Researcher: The site on this HEPN domain protein is a largely nonpolar helical surface with charged side chains along its edges. A binder has to cover the greasy parts while accommodating those charges.

The target sequence is: MSNEEIVKEWLRRARSNLERARAGKTSEYVLYEDLCFDAQQCAEKSIKALLIFFNEEFSWTHSIEELLGIVSNAGIEIPEETRKAVILTRYAVHTRYPGLGSGS

The starting minibinder, 92 residues long, is: DKKIAKLLLSIYAKAAKQAKNSPNEEAAYEFLLPLAEAFRSVIEEVLSSGESEDVSSVKKEFIKEFAKLAKKFKNDDAAKAIEAIVEFIKKL

The predicted pose of the binder on its target:
Amino acid sequence: MSNEEIVKEWLRRARSNLERARAGKTSEYVLYEDLCFDAQQCAEKSIKALLIFFNEEFSWTHSIEELLGIVSNAGIEIPEETRKAVILTRYAVHTRYPGLGSGS
Amino acid sequence: DKKIAKLLLSIYAKAAKQAKNSPNEEAAYEFLLPLAEAFRSVIEEVLSSGESEDVSSVKKEFIKEFAKLAKKFKNDDAAKAIEAIVEFIKKL
């Protein structure tokens, strides 16, 4: 796939997450944790789209935690407090693995 | 190149830190949803310009959209959290 096609795919997926979060608690069985995860995924996928657009080197499967590590290894400084906040926000084990959303 | 990555990830991490301060998961959702909408909106604006944007231009767009978002919150704590993100971006 071209970078343009990859950017479009990430934006499409980000919008899907946003629309699910925007729908809110469509029943009492929808958890706010899941809605927060969808909102977070929208932002994460939007970042990936923009990084690919600027031709930044990384795998499109990387999590934000992995992207933070890649940026640090390339000599770009990210404040320690900022890195810790991202790690703590994503410590919930059951929502860590990408690609576990509903299938096609 | 690397400057855009630093900007985006720094803003994302700061927003996550502010969301962690929410008193419960409902409050976190009410904070995160419009923030994610604004974040995506800025990124789509940058992409639609059709050119390489420098870090200063992207930074200004985040400041503008997040300042608008802070005005929409009726909750003073949420507005203060967004304002903290804006001040953080200004220092980047």
């Amino acid at each position: 796939m071209s970078n343009e096609e990859i950017v479009k795919e990430w934006l499409r997926r980000a919008r899907s997450n946003l629309e699910r979060a925007r729908a809110g608690k469509t029943s009492e069985y929808v958890l706010y944790e899941d809605l927060c995860f969808d909102a977070q995924q929208c932002a994460e996928k939007s970042i990936k789209a923009l990084l690919i657009f600027f031709n930044e080197e990384f795998s499109w499967t990387h999590s934000i935690e992995e992207l933070l590590g890649i940026v640090s290894n390339a000599g770009i400084e990210i404040p320690e407090e900022t890195r810790k906040a991202v790690i703590l926000t994503r410590y919930a084990v059951h929502t860590r693995y990408p690609g576990l959303g509903s299938g096609s | 190149d690397k400057k855009i990555a630093k900007l985006l990830l720094s803003i994302y991490a700061k927003a996550a830190k502010q969301a962690k301060n929410s008193p419960n998961e409902e409050a976190a959702y009410e904070f995160l949803l419009p923030l994610a909408e604004a974040f995506r909106s800025v990124i789509e604006e940058v992409l639609s310009s059709g050119e390489s944007e420098d870090v200063s231009s992207v930074k200004k767009e985040f400041i503008k959209e997040f300042a608008k978002l802070a005005k929409k919150f009726k909750n003073d704590d949420a507005a203060k959290a967004i304002e903290a993100i804006v001040e953080f971006i200004k220092k980047l």

Modeller: Its first two helices lie across that surface. All structures and effects on binding here are computational judgments from a model of the complex, not measurements. Mutations are always in the binder, and each step is made on the best design so far and compared with it.

Researcher: The first step is Y29T+A36I, in helix 2. Y29 hydrogen-bonds to the backbone of target A21 and rests against Y32 and L35, while A36 meets target A39. What happens?

Modeller: Predicted binding is greatly reduced, and the binder cannot be placed reliably. Threonine may be too short to replace the ring, or isoleucine too bulky for a close approach between helices. The starting design stays.

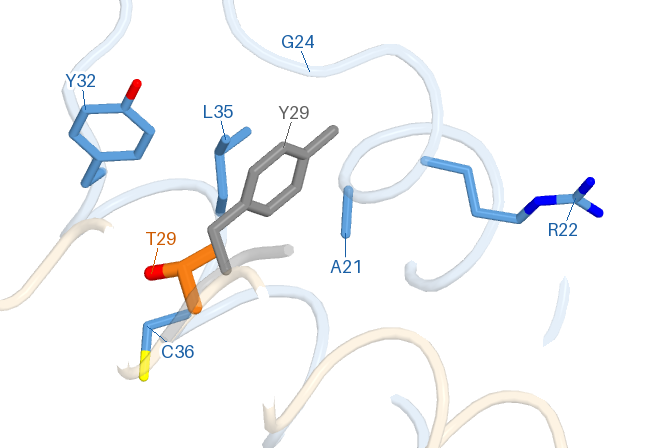
Y29T near target A21, Y32 and L35, with the old side chain gray, the new one orange and target residues blue. Only one of the repeated predictions is pictured each time, with dashes for its possible hydrogen bonds; the text goes by what most predictions agree on, which may be fewer bonds.

Researcher: What about K2R+I43K? K2, in the opening loop, touches target A74 and I76 and bonds to the A74 backbone. I43, in helix 2, lies against target S46 and L50.

Modeller: That is expected to reduce affinity, so it is dropped. R2 only grazes the target, while K43 keeps the old neighbours and adds target L11. A charge among leucines is a plausible cost.

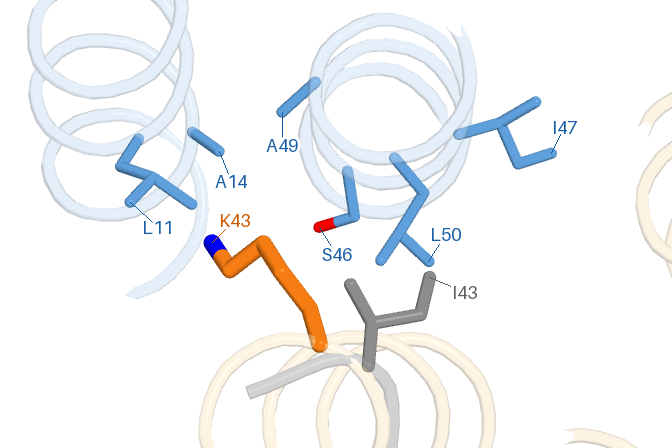
I43K beside target L11, S46 and L50.

Researcher: K2Y+A5K+V46I changes K2 again, along with A5, which skims target L51 and V71, and V46, which contacts target L50 and F54.

Modeller: Predicted binding is essentially unchanged, and none is kept. K5 reaches target L51 and bonds to the E57 backbone, but Y2 hardly engages and I46 retains only target L50. Gains and losses may cancel.

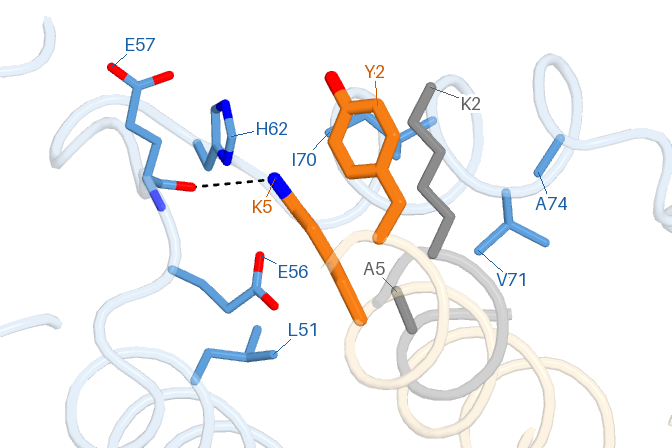
A5K and K2Y near target L51, E56, E57 and A74.

Researcher: And D1E+L32Q? D1 has no stable partner, and L32, in helix 2, sits on target C36.

Modeller: Expected affinity stays level, so the starting design remains. E1 is also free, and Q32 holds target C36 while hydrogen-bonding to Q40. That bond may merely repay the cost of taking an amide out of water.

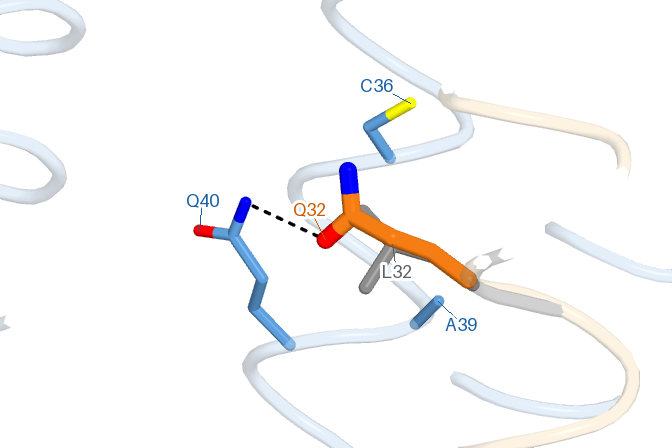
L32Q with target C36, A39 and Q40.

Researcher: In K2R+K6P+K17Y, two helix 1 lysines change along with K2. K6 touches target I76, and K17 meets target A85 and forms a salt bridge with E81.

Modeller: Predicted binding is unchanged, and the set is left behind. R2 disengages, P6 contacts target V71 and I76, and Y17 keeps target A85. The salt bridge appears dispensable.

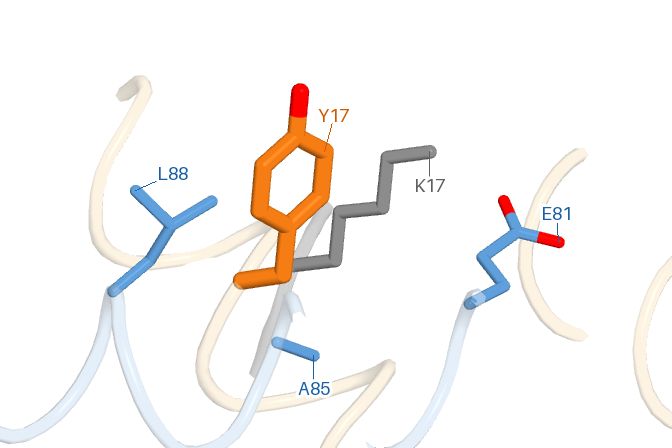
K17Y near target E81, A85 and L88.

Researcher: How does Y12M+E26I fare? Y12, in helix 1, nestles among target A43, I47, I64 and V86. E26, in helix 2, touches and hydrogen-bonds to target Y32.

Modeller: Predicted binding is reduced, so neither stays. M12 contacts target E44, I47 and I64 but loses A43 and V86. I26 still touches target Y32, without the bond. Losing either the ring or that bond could be responsible.

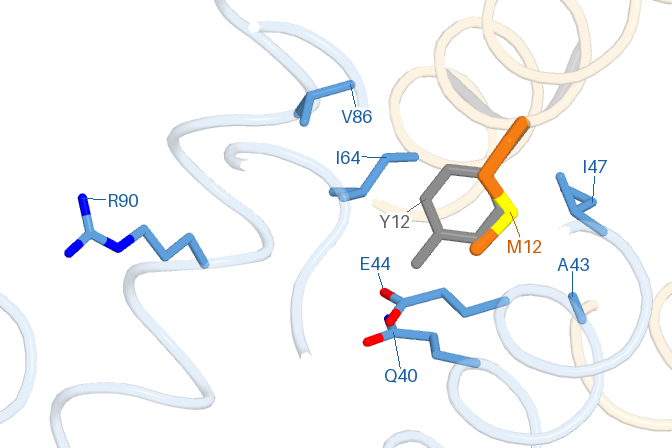
Y12M among target A43, E44, I47, I64 and V86.

Researcher: Next is K2M+R40Y+V46I. K2 and V46 have their original contacts. R40, in helix 2, lies on target L18 and C42, close to R15 and R22.

Modeller: Predicted binding is improved, and this becomes the best design so far. Y40 spreads over target L11, A14, R15, L18 and C42, probably replacing charge repulsion with aromatic packing. M2 also finds target F58, I70 and A74, and I46 keeps target L50, so no single mutation can take the credit.

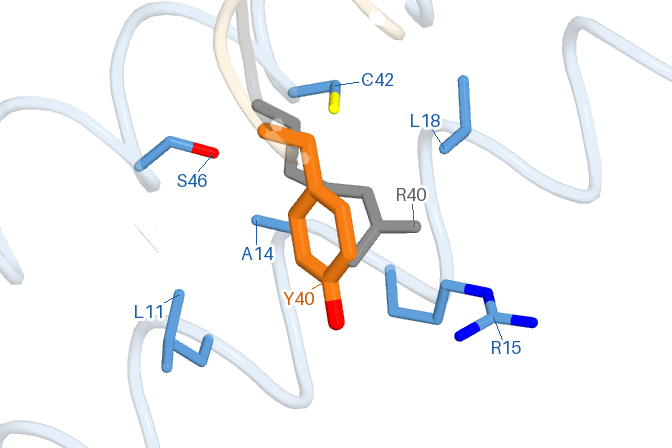
R40Y with target L11, A14, R15, L18 and C42.

Researcher: Then A5P+Y12R+Y40I changes that tyrosine and two helix 1 residues. A5 now touches target F58 and makes a backbone hydrogen bond with E56. Y12 now also bonds to target Q40 and E44.

Modeller: Expected affinity falls sharply, and the set is discarded. The binder docks differently, with P5 scarcely in contact, R12 on target F37 and Q40, and I40 no longer reaching target L11 or L18. Proline may disturb the helix, and arginine probably suits the partly nonpolar pocket poorly.

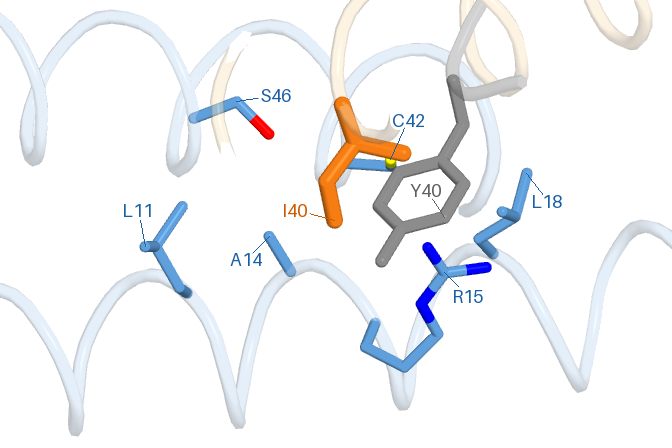
Y40I near target A14, R15, C42 and S46.

Researcher: What of M2A+Y29W+E53I? M2 contacts target F58, I70 and A74, Y29 still holds target A21, Y32 and L35, and the loop residue E53 touches target F54.

Modeller: Predicted binding is unchanged, so nothing is adopted. W29 preserves tyrosine's contacts, including the backbone bond, and adds target G24. I53 meets target F53 and F54, while A2 nearly lets go. Tryptophan seems a workable substitute because it also combines a ring with a hydrogen-bond donor.

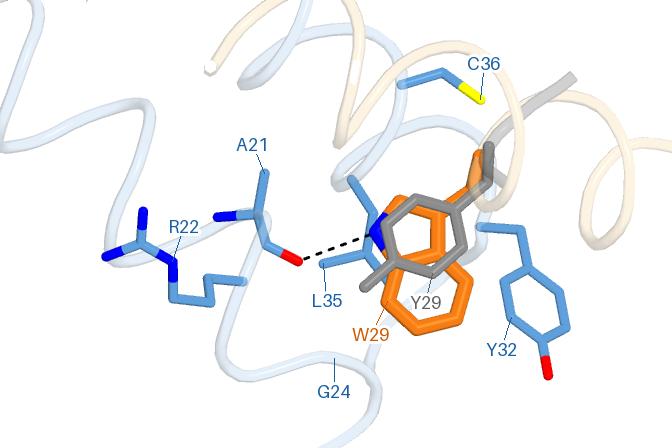
Y29W beside target A21, G24, Y32 and L35.

Researcher: And A5M+E26Q, where A5 adjoins target E56 and F58, and E26 bonds to target Y32?

Modeller: There is no real change in expected affinity, and the pair is not kept. M5 reaches target L51, F58 and V71. Q26 rests on target Y32 without the hydrogen bond, which suggests that bond is not essential.

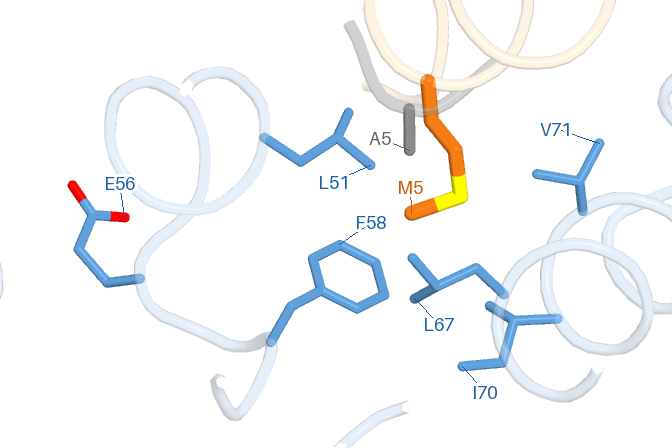
A5M near target L51, F58 and V71.

Researcher: L8D+E53D alters L8, which lies in helix 1 against target I47, L50 and L51, and E53, beside target F54.

Modeller: Predicted binding is greatly reduced, and both are dropped. Neither aspartate holds a contact, and the binder shifts. The likeliest cause is position 8, where a carboxylate would have to shed water with only hydrocarbon to receive it.

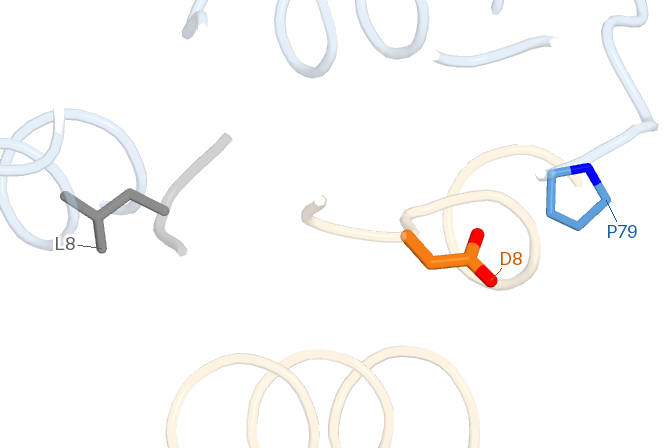
L8D with target P79, the old binder overlaid on the new pose.

Researcher: What does K6R+Y12S+E25G do? K6 touches target I76, Y12 fills its pocket around target E44 and I47, and E25, in helix 2, sits near the similarly charged target E33.

Modeller: It is expected to reduce affinity and is not retained. The binder moves, R6 loses contact and G25 makes very little. S12 bonds to target Q40 but supplies none of the ring's packing, so a hydroxyl alone seems insufficient.

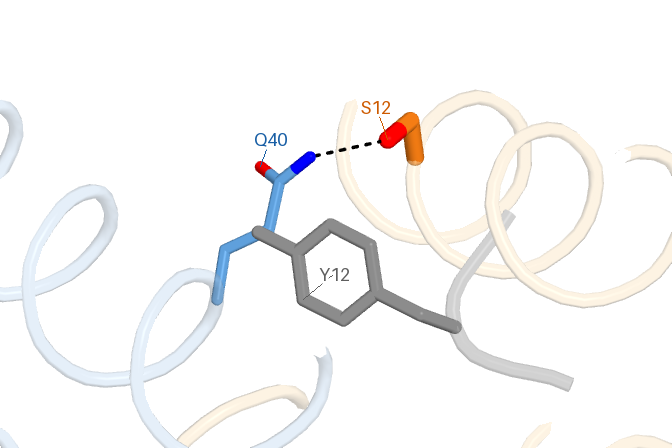
Y12S with target Q40, the old binder superimposed on the new pose.

Researcher: Y12F+E25K revisits two of those positions, starting from the same contacts.

Modeller: Predicted binding is reduced here too, so the pair goes. In a shifted pose, F12 touches target Q40, A43 and I64 without hydrogen bonds, and K25 rests on target E33. Position 12 may need ring and hydroxyl together, though it has never changed alone.

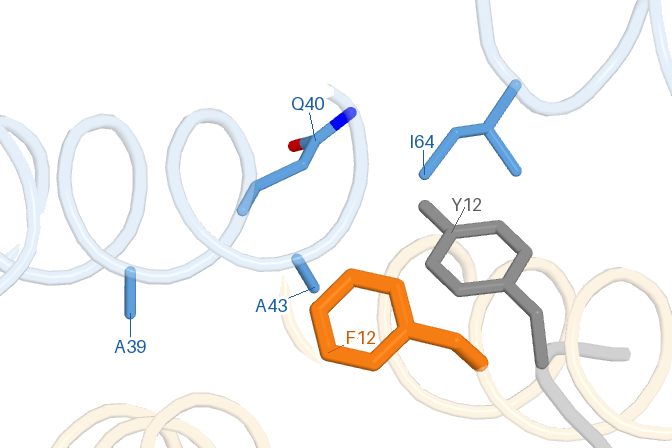
Y12F near target Q40, A43 and I64, the old binder overlaid on the new pose.

Researcher: How about A16W+E25K+E37D? A16, in helix 1, touches target V86, and E25 is near target E33. E37, in helix 2, lies on target L18 and forms a salt bridge with R22.

Modeller: Predicted binding is unchanged, and none carries forward. W16 meets target Q40 and A43, D37 keeps the bridge, and K25 again touches target E33. Tolerance of E25K here points toward Y12F as the previous step's problem.

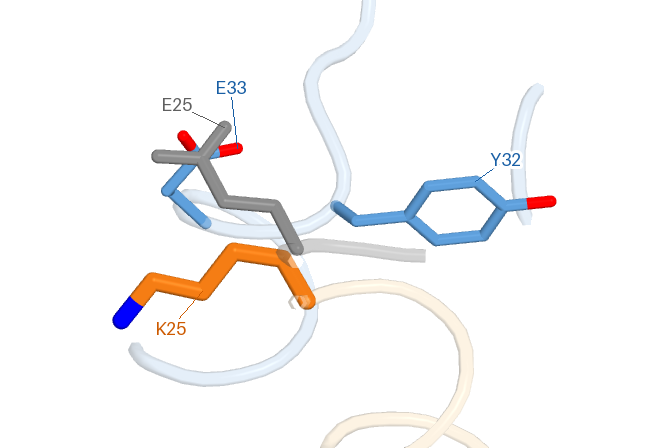
E25K beside target Y32 and E33.

Researcher: In L9K+E44T, L9 of helix 1 starts among target I64, L67, L68 and V71, while the binder's E44, in helix 2, has no lasting contact.

Modeller: This is expected to enhance affinity, and both mutations join the best design so far. The binder shifts, bringing K9 to target F58, T44 to target L11 and Y12 to target W60. Giving up a well-packed leucine would usually hurt, and the contacts do not clearly explain the gain. The new placement or the threonine may compensate.

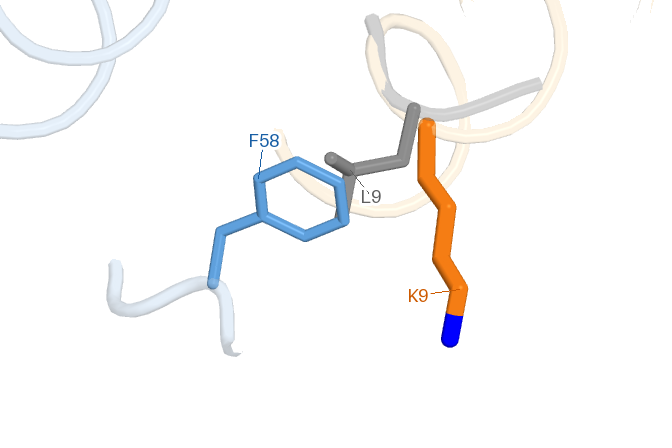
L9K with target F58, the old binder superimposed on the new pose.

Researcher: A28R+Y29W+L47A lies entirely in helix 2. A28 brushes target C36 and I70, Y29 holds its usual partners, and L47 contacts target L11, L50 and F53.

Modeller: Expected affinity is about the same, so the set is passed over. R28 settles on target C36 and W29 again adds target G24, while A47 keeps only target F53. Extra packing at one end of the helix may offset the loss at the other.

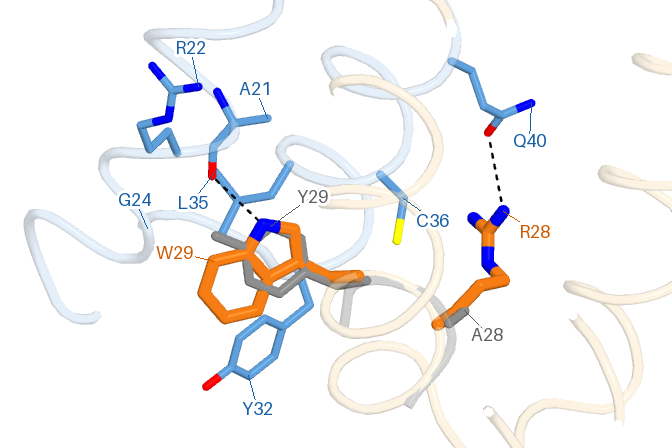
Y29W and A28R near target A21, G24, Y32, L35 and C36.

Researcher: And D1S+E26K? D1 remains free, and E26 still bonds to target Y32.

Modeller: Predicted binding is unchanged, and neither is kept. S1 finds no partner, and K26 leans on target Y32 without bonding. Charge at position 26 seems to matter little.

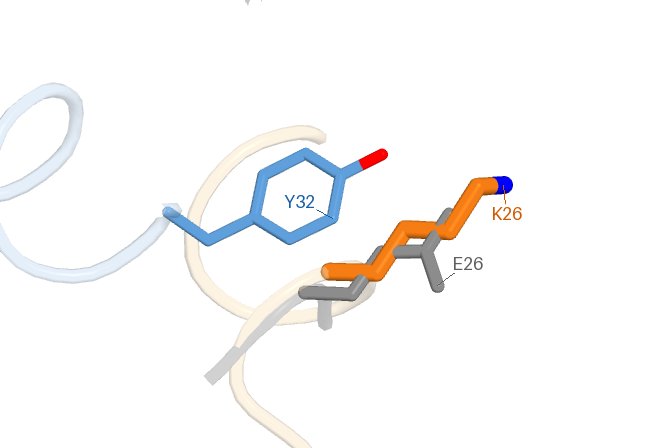
E26K beside target Y32.

Researcher: What happens with E25F+I43L+V58L? E25 neighbours target E33, I43 sits on target S46, I47 and L50, and V58, in helix 3, touches target F54.

Modeller: Predicted binding is greatly reduced, and the set is rejected. F25 contacts target Y32, E33 and C36, L43 trades target I47 for L11, and L58 disengages. The binder shifts, and its I4 and A5 lose their backbone bonds to target E56. Altered side-chain shape may unseat the helices, but the cause is not isolated.

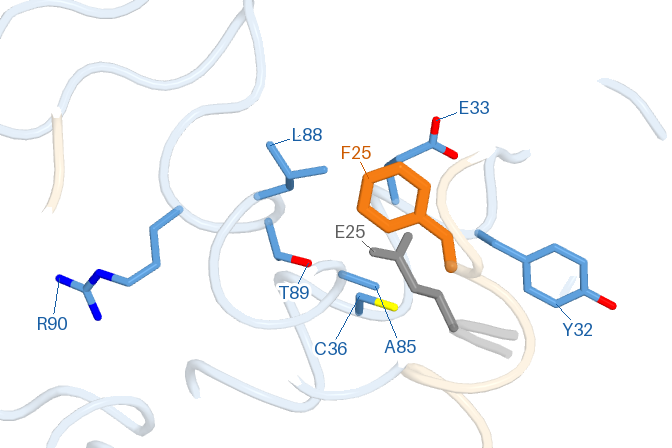
E25F near target Y32, E33 and C36.

Researcher: Which design comes out best overall?

Modeller: The one carrying K2M+L9K+R40Y+E44T+V46I. Its predicted binding is greatly improved over the start, and its interface is modelled with confidence.

Its sequence is: DMKIAKLLKSIYAKAAKQAKNSPNEEAAYEFLLPLAEAFYSVITEILSSGESEDVSSVKKEFIKEFAKLAKKFKNDDAAKAIEAIVEFIKKL

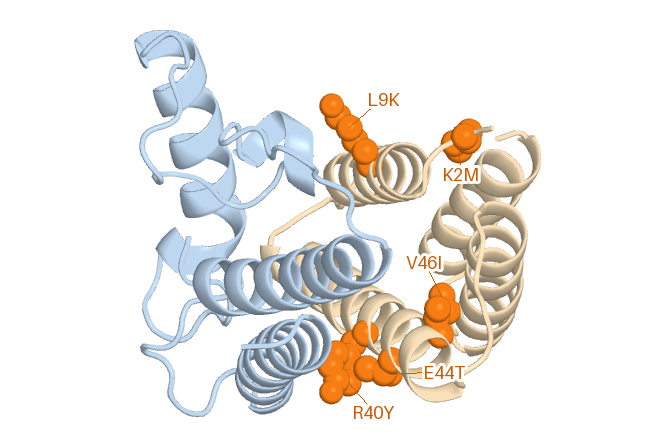
The whole final complex, with the target pale blue, the binder pale orange and side chains that differ from the start as orange spheres.

Researcher: So what does this target want from a binder?

Modeller: The predictions favor a nonpolar core, with binder L8, F39 and I43 covering the patch around target I47 and L50, supported by well-placed aromatic rings. At binder position 12 they favor tyrosine, which packs while bonding to target E44. At 29, tyrosine or tryptophan can cover target Y32 and L35 and bond to the A21 backbone. At 40, they favor tyrosine against the stretch from target L11 to L18, where arginine faces like charges. Lysine at 9 and threonine at 44 are favored as a pair, while binder positions 1 and 26 look permissive.

Because the mutations come in groups, individual preferences are inferences. With that limit, the predictions argue against charge at binder positions 8 or 43, replacing Y12, shrinking 29 while enlarging 36, and assuming that similar hydrophobic residues are interchangeable at 43 and 58.